Sequence changes in a nanobody designed against mosquito sterol carrier protein 2

The target is sterol carrier protein 2 from the Culex pipiens complex: MSLKSDEVFAKIAKRLENIDPANRQVQQVYKFRITKDGKVVKNWVMDLKAVKLTESDGDAEATLIMDDEIMFAIGTGAMPAKEAMAQDKMEVEGQVELIFLLEPFIASLK

The starting nanobody is: QVQLVESGGGLVQAGGSLRLSCAASGSIDNILYMGWYRQAPGKQRELVAAISILGMILYADSVKGRFTLSRDNAKNTVYLQMNSLKPEDTAVYYCNVRINGPYWGQGTQVTVSS

A model of the two together, with the target as the first chain:
């Protein structure tokens, strides 16, 4: 299924190819669980230790859950991540504070 | 060399309110987030609420709607307004500041009597 958020994850994949290993700021494993009409339609694992993005429902230290349109809005800069969180449009599970380490990376995707 | 000054704990009856504050000073130019954790006897320390430098706020599900976190950026101070307190909120509350790694306050006791 082609999702709007697929564009955002393509940008993430490209960004990860260009990461300087000596300047890695975040070395955590995140999962993005993308929903549509309340149902999970795609999972991505962003492994910042191995510096790779995989379409997978694998293990992660923190999981971010949001609708496809919300992920697209965040990734394109149409909605700040703090707004999505404040409106309960993004949920975080696991070690939830790890989203704070990721916030600058997400903000830079524009 | 990070100093955290906590205040505002104490004893309160169920249904009451308390306001905690934590002021950070010292080598604090690169704070990523500030907030509060709590630890009840026999339990693991858990996140209560935290706010990032970019303004994202997280709350534990058990405190949403009852607790409000706010920040005074000029003073590097966070405040936790705790309303509708329950006996299960009884814990030591720790200020937490994340820079390179976490820094912790000494803790302040909050006790909610039934």
């Amino acid at each position: 299924m082609s999702l709007k958020s697929d564009e955002v994850f393509a940008k993430i994949a490209k960004r990860l190819e260009n990461i300087d290993p000596a300047n890695r700021q975040v070395q955590q494993v995140y999962k993005f669980r993308i929903t549509k009409d309340g149902k999970v339609v795609k999972n991505w694992v962003m492994d910042l230790k191995a510096v790779k993005l995989t379409e997978s429902d694998g293990d992660a230290e923190a999981t971010l859950i949001m609708d496809d349109e919300i992920m697209f809005a965040i990734g394109t800069g149409a909605m700040p991540a703090k707004e999505a969180m404040a409106q309960d449009k993004m949920e975080v599970e696991g070690q939830v504070e790890l989203i704070f380490l990721l916030e600058p990376f997400i903000a830079s995707l524009k | 060399q990070v100093q955290l000054v906590e205040s505002g704990g104490g004893l309160v009856q169920a249904g009451g309110s308390l306001r905690l504050s934590c002021a950070a000073s010292g080598s604090i130019d690169n704070i990523l987030y500030m907030g509060w954790y709590r630890q009840a006897p026999g339990k693991q320390r858990e996140l209560v609420a935290a706010i990032s430098i970019l303004g994202m706020i997280l709350y534990a599900d058990s405190v949403k709607g009852r607790f409000t976190l706010s920040r005074d950026n000029a003073k590097n101070t966070v405040y936790l307004q705790m309303n509708s307190l329950k006996p299960e909120d009884t814990a030591v509350y720790y200020c937490n500041v994340r820079i390179n790694g976490p820094y912790w306050g000494q803790g302040t006791q909050v006790t909610v009597s039934s």

The site is a mostly helical surface that includes target residues Ala81, Lys82, Met85, Asp88 and the stretch from Val96 to Glu103. In the starting design, binder Tyr33 in CDR1 and Ala50, Ser52, Met56 and Leu58 in CDR2 all touch target Phe100. Binder Ser52 and Leu54 meet target Glu103, and framework Lys64 forms a salt bridge with target Asp88. Numbering is sequential along each chain and follows no antibody scheme.

All structures and binding effects here are computed, not measured. Each variant is built on and compared with the reference, meaning the best design so far.

The first variant, L58I, is predicted to bind worse than the starting design. Leucine here rests against target Val96 and Phe100. Isoleucine keeps both and adds Met85 and Glu97, while binder Tyr37 gains a hydrogen bond to that glutamate. However, binder Met56 loses target Ala81 and Glu103, and the Lys64 salt bridge breaks. Branching closer to the backbone may shift the fit at a greater cost than the new contacts repay.

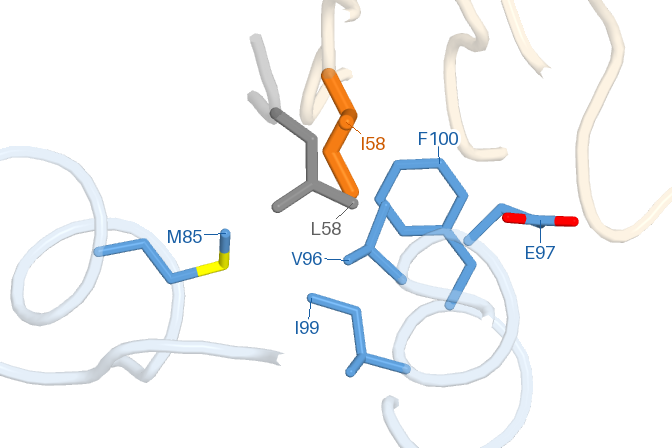
L58I beside target Met85, Val96, Glu97 and Phe100, with the old side chain gray, the new one orange and target residues blue. These views use one predicted model apiece and draw its polar contacts as dashes; some don't hold up in repeat predictions, and the text doesn't count them.

S52Y/R98T scores far below the reference. Binder Ser52 normally touches target Phe100 and hydrogen-bonds to Glu103, while Arg98 in CDR3 only grazes target Leu101. The variant has no reliably modelled placement, so its contacts cannot be read. A tyrosine ring may be too large for the serine's space, but the two changes are not separated.

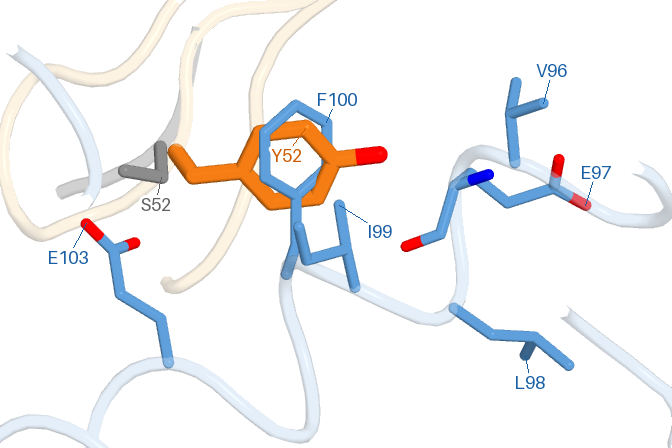
S52Y, with the variant laid onto the reference pose, near target residues Val96 to Phe100 and Glu103.

With A50W/M56W, predicted binding is greatly reduced. Binder Ala50 sits against target Phe100, and Met56 stretches across target Ala81, Lys82, Met85, Ile99, Phe100 and Glu103. With tryptophan at both positions, no dependable complex emerges. Rigid rings plausibly crowd spaces that suit a methyl group and a flexible chain, though either change could be responsible.

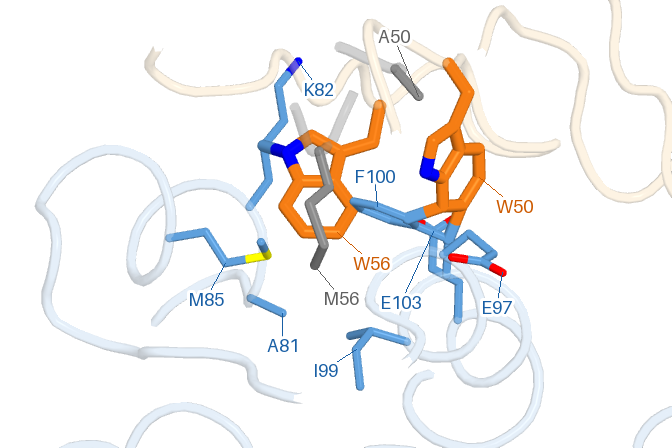
A50W and M56W with target Ala81, Lys82, Met85, Glu97, Ile99, Phe100 and Glu103.

For A50S/L54F, computed binding goes down sharply. These CDR2 changes add a hydroxyl where alanine meets target Phe100 and an aromatic ring where leucine meets target Glu103. Neither is an obvious chemical match, but the modelled arrangement is too uncertain to show what goes wrong.

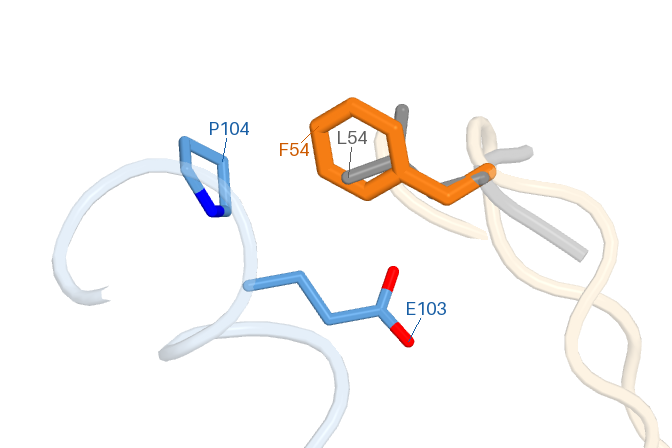
L54F next to target Glu103 and Pro104.

A50Y on its own is predicted to bind far worse. The alanine's contact with target Phe100 gives way to a complex that cannot be placed with confidence. Tryptophan, serine and tyrosine at this position all appear in heavily penalized variants, suggesting a tight, nonpolar space, although only tyrosine is tested alone.

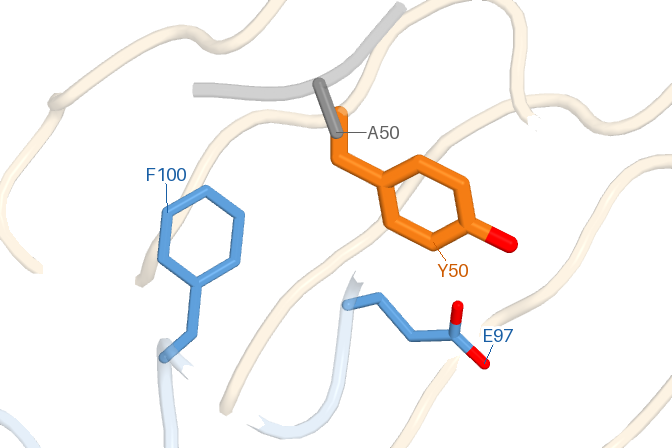
A50Y alongside target Glu97 and Phe100.

D29F/L58Y scores above the starting design and becomes the reference. Position 29 in CDR1 has no lasting contact with the target as either aspartate or phenylalanine. Binder Tyr58 keeps the leucine's partners, target Val96 and Phe100, and framework Leu47 now reaches Val96 too. The ring at 58 is the likelier contributor because it lies in the interface, but that is an inference, and both changes are carried forward.

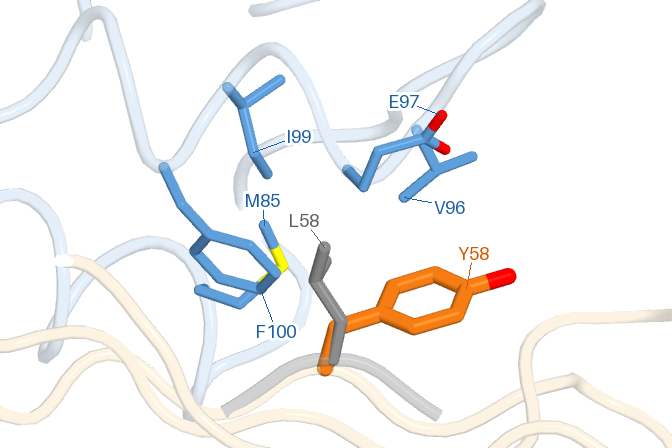
L58Y among target Met85, Val96, Glu97, Ile99 and Phe100.

Y58W is predicted to be beneficial and is kept in the reference. Tryptophan holds on to target Val96 and Phe100 and extends to Met85. Its larger ring system probably covers this hydrophobic patch more completely, and the sulfur-bearing side chain of methionine is generally a good partner for an aromatic face.

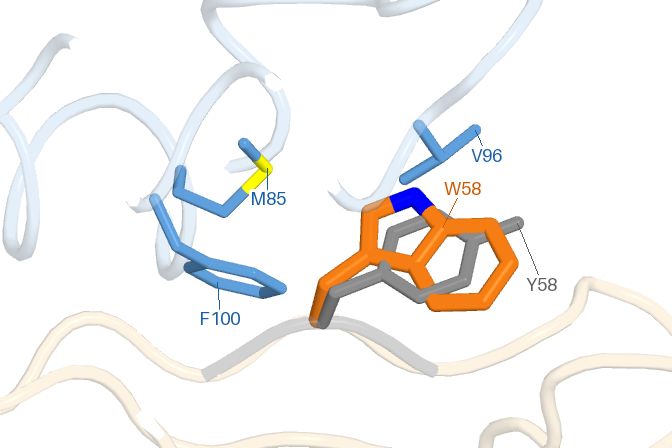
Y58W with target Met85, Val96 and Phe100.

With W58T, computed binding goes down steeply. Of the tryptophan's partners, threonine retains only target Phe100, and binder Met56 also loses target Ala81, Ile99 and Glu103. New contacts appear, from binder Leu32 to target Gln25 and from binder Tyr37 and Leu47 to target Glu97, without making up the difference. A small, branched residue at 58 seems to unsettle its neighbor as well as uncover the patch.

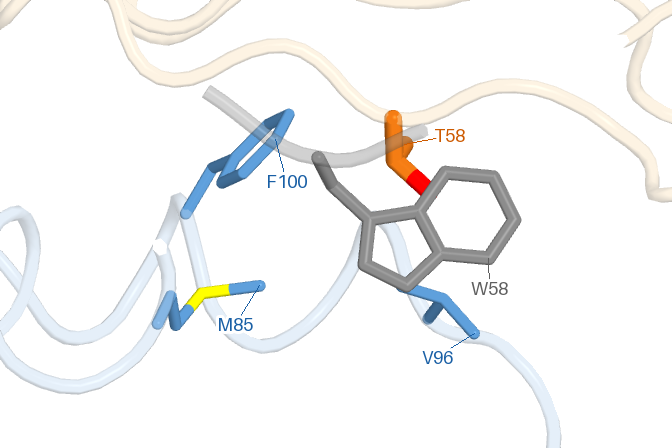
W58T beside target Met85, Val96 and Phe100.

S52G is predicted to bind far better, and it joins the reference. Glycine gives up the serine's hydrogen bond to target Glu103 and only brushes that residue and Phe100. In exchange, binder Ile53 forms a backbone hydrogen bond to Glu103 and settles against target Pro104, while binder Leu47 gains target Glu97.

A reasonable reading is that removing the side chain gives CDR2 the room or flexibility to offer its backbone to the glutamate, whose carboxylate is a good acceptor for amide hydrogens. That also fits the poor prediction for the variant with tyrosine here. A residue can matter through what it lets its neighbors do.

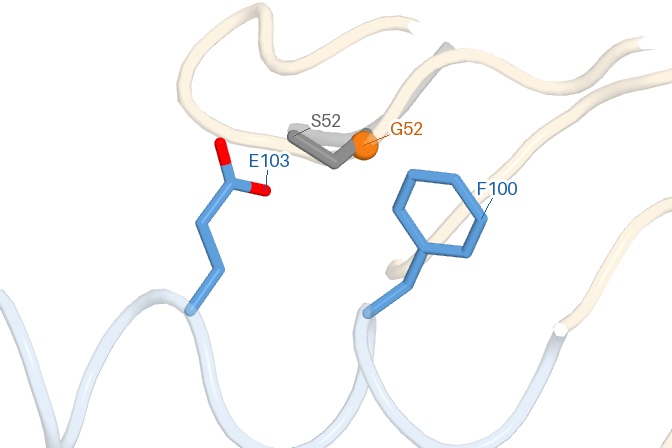
S52G near target Phe100 and Glu103.

L32V leaves predicted binding essentially unchanged, so the reference keeps leucine. This CDR1 residue touches target Leu101, and valine adds Phe100. Meanwhile, binder Trp58 loses Phe100 and binder Leu47 loses target Glu97. The gain and the losses appear roughly to cancel.

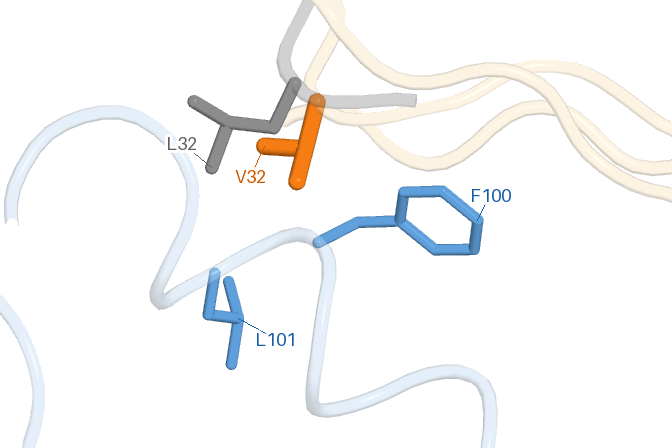
L32V with target Phe100 and Leu101.

M56V is predicted to be deleterious. Valine preserves most of the methionine's contacts, including a backbone hydrogen bond to target Glu103, but no longer reaches target Ile99. Binder Trp58 also comes away from target Phe100, although Ile53 adds a contact with Glu103. Methionine's length and flexibility probably suit this spread-out surface better than a short, branched chain does.

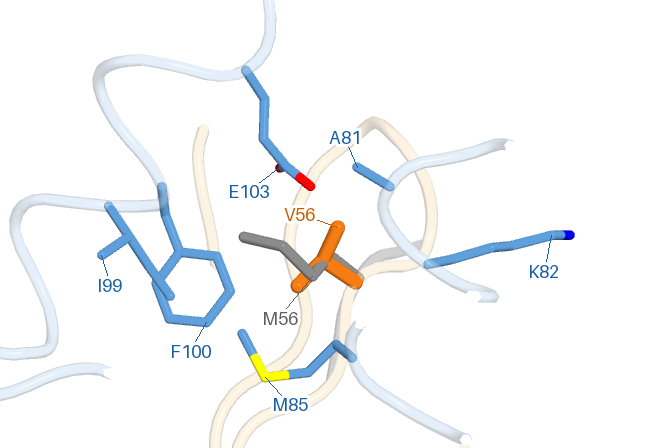
M56V among target Ala81, Lys82, Met85, Ile99, Phe100 and Glu103.

L32P/L54M scores below the reference. Proline still meets target Leu101, and methionine keeps the leucine's contact and backbone hydrogen bond with target Glu103 while adding Pro104 and Ala107. Against that, binder Ile53 loses Pro104 and Leu47 loses target Glu97. Methionine may simply displace its neighbor, or proline may constrain CDR1 unfavorably; this pair cannot distinguish the two.

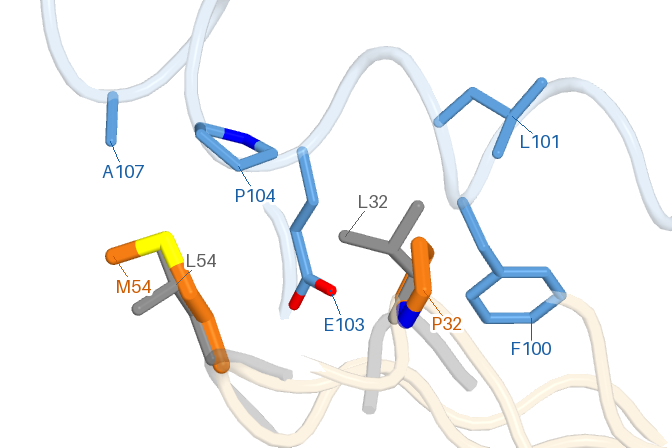
L32P and L54M with target Phe100, Leu101, Glu103, Pro104 and Ala107.

For I53G/W58L, predicted binding is reduced. Glycine retains the backbone hydrogen bond to target Glu103, which needs no side chain, but drops the contact with Pro104. Leucine at 58 keeps target Val96 and Phe100 and trades Met85 for Val92. Binder Leu32 and Leu47 lose their target contacts as well. Both changes remove nonpolar surface, so both may contribute.

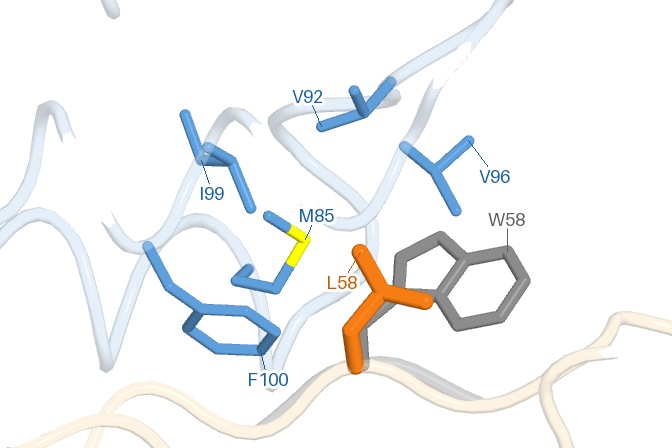
W58L near target Met85, Val92, Val96, Ile99 and Phe100.

Y33F is predicted to bind worse. In the reference, binder Tyr33 lies against target Glu97, Phe100 and Leu101, and phenylalanine keeps all but Leu101. The hydroxyl has no modelled hydrogen bond to the target, so its value may lie in extra reach or in positioning the ring.

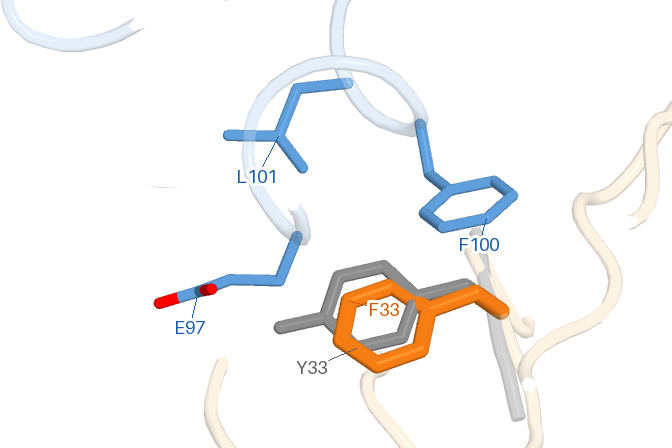
Y33F beside target Glu97, Phe100 and Leu101.

With Y33Q, computed binding also goes down. Glutamine touches only target Phe100, leaving Glu97 and Leu101 behind. Taken with the phenylalanine variant, this suggests that neither a ring alone nor a polar tip alone replaces the whole tyrosine.

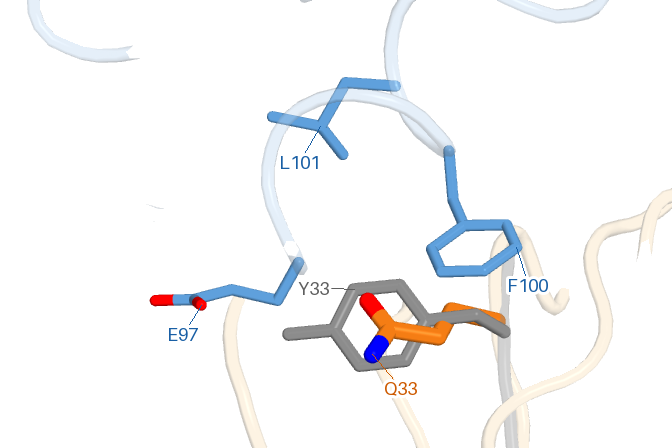
Y33Q with target Glu97, Phe100 and Leu101.

W58I scores below the reference. Isoleucine maintains contact with target Met85 and Phe100 but misses Val96, and binder Leu47 parts from target Glu97. Hydrophobic character alone seems insufficient here: across the variants at 58, the broad aromatic surface of tryptophan looks like the best fit.

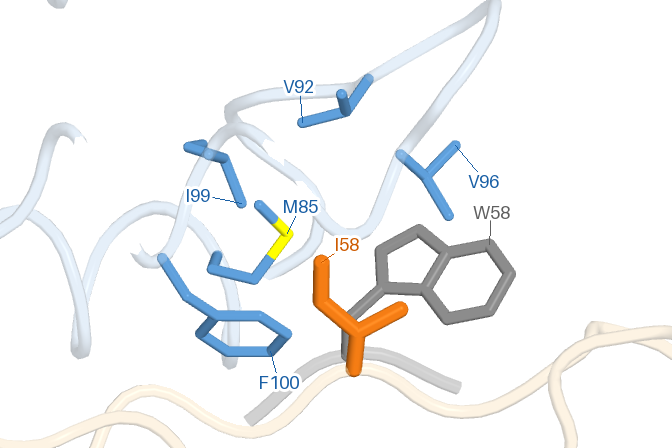
W58I among target Met85, Val92, Val96, Ile99 and Phe100.

The best design overall carries D29F/S52G/L58W relative to the start. It is predicted to bind far better than the starting nanobody, and its interface is modelled with confidence.

Its sequence is: QVQLVESGGGLVQAGGSLRLSCAASGSIFNILYMGWYRQAPGKQRELVAAIGILGMIWYADSVKGRFTLSRDNAKNTVYLQMNSLKPEDTAVYYCNVRINGPYWGQGTQVTVSS

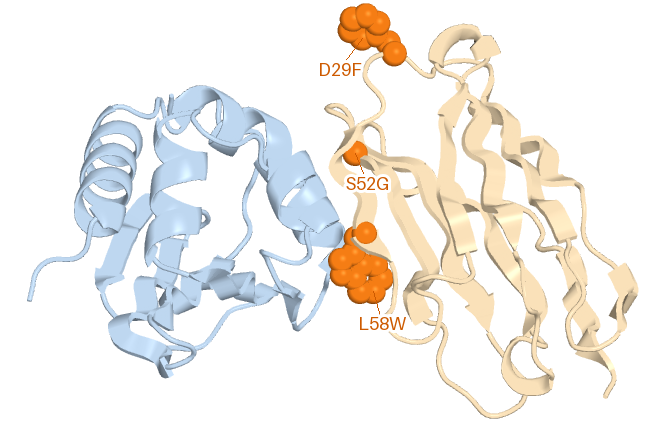
The whole final complex, with the target pale blue, the binder pale orange and the side chains changed by D29F/S52G/L58W as orange spheres.

Against this target, the predictions favor a binder whose CDR2 covers the hydrophobic surface around target Phe100 and presents its backbone to target Glu103. In the final model, binder Ile53, Leu54, Gly55 and Met56 all make backbone hydrogen bonds to that glutamate, and glycine at 52 appears to help this arrangement. The preferred side chains are a small alanine at 50 against target Phe100, a long, flexible methionine at 56 that reaches target Ile99, and a tryptophan at 58 spanning target Met85, Val96 and Phe100.

Around that core, the predictions favor tyrosine at binder position 33, while 32 accepts leucine or valine. Binder Leu47 against target Val96 and Glu97, Arg98 against target Leu101, and the Lys64 salt bridge to target Asp88 complete the modelled interface, though none of these is tested alone. Binder Phe29 has no demonstrated role of its own.

The predictions argue against bulky residues at 50 and probably 52, and against short, branched replacements at 56 and 58. They also caution against judging a change by the contacts it adds, since several variants gain partners at the changed position, lose others nearby and score no better.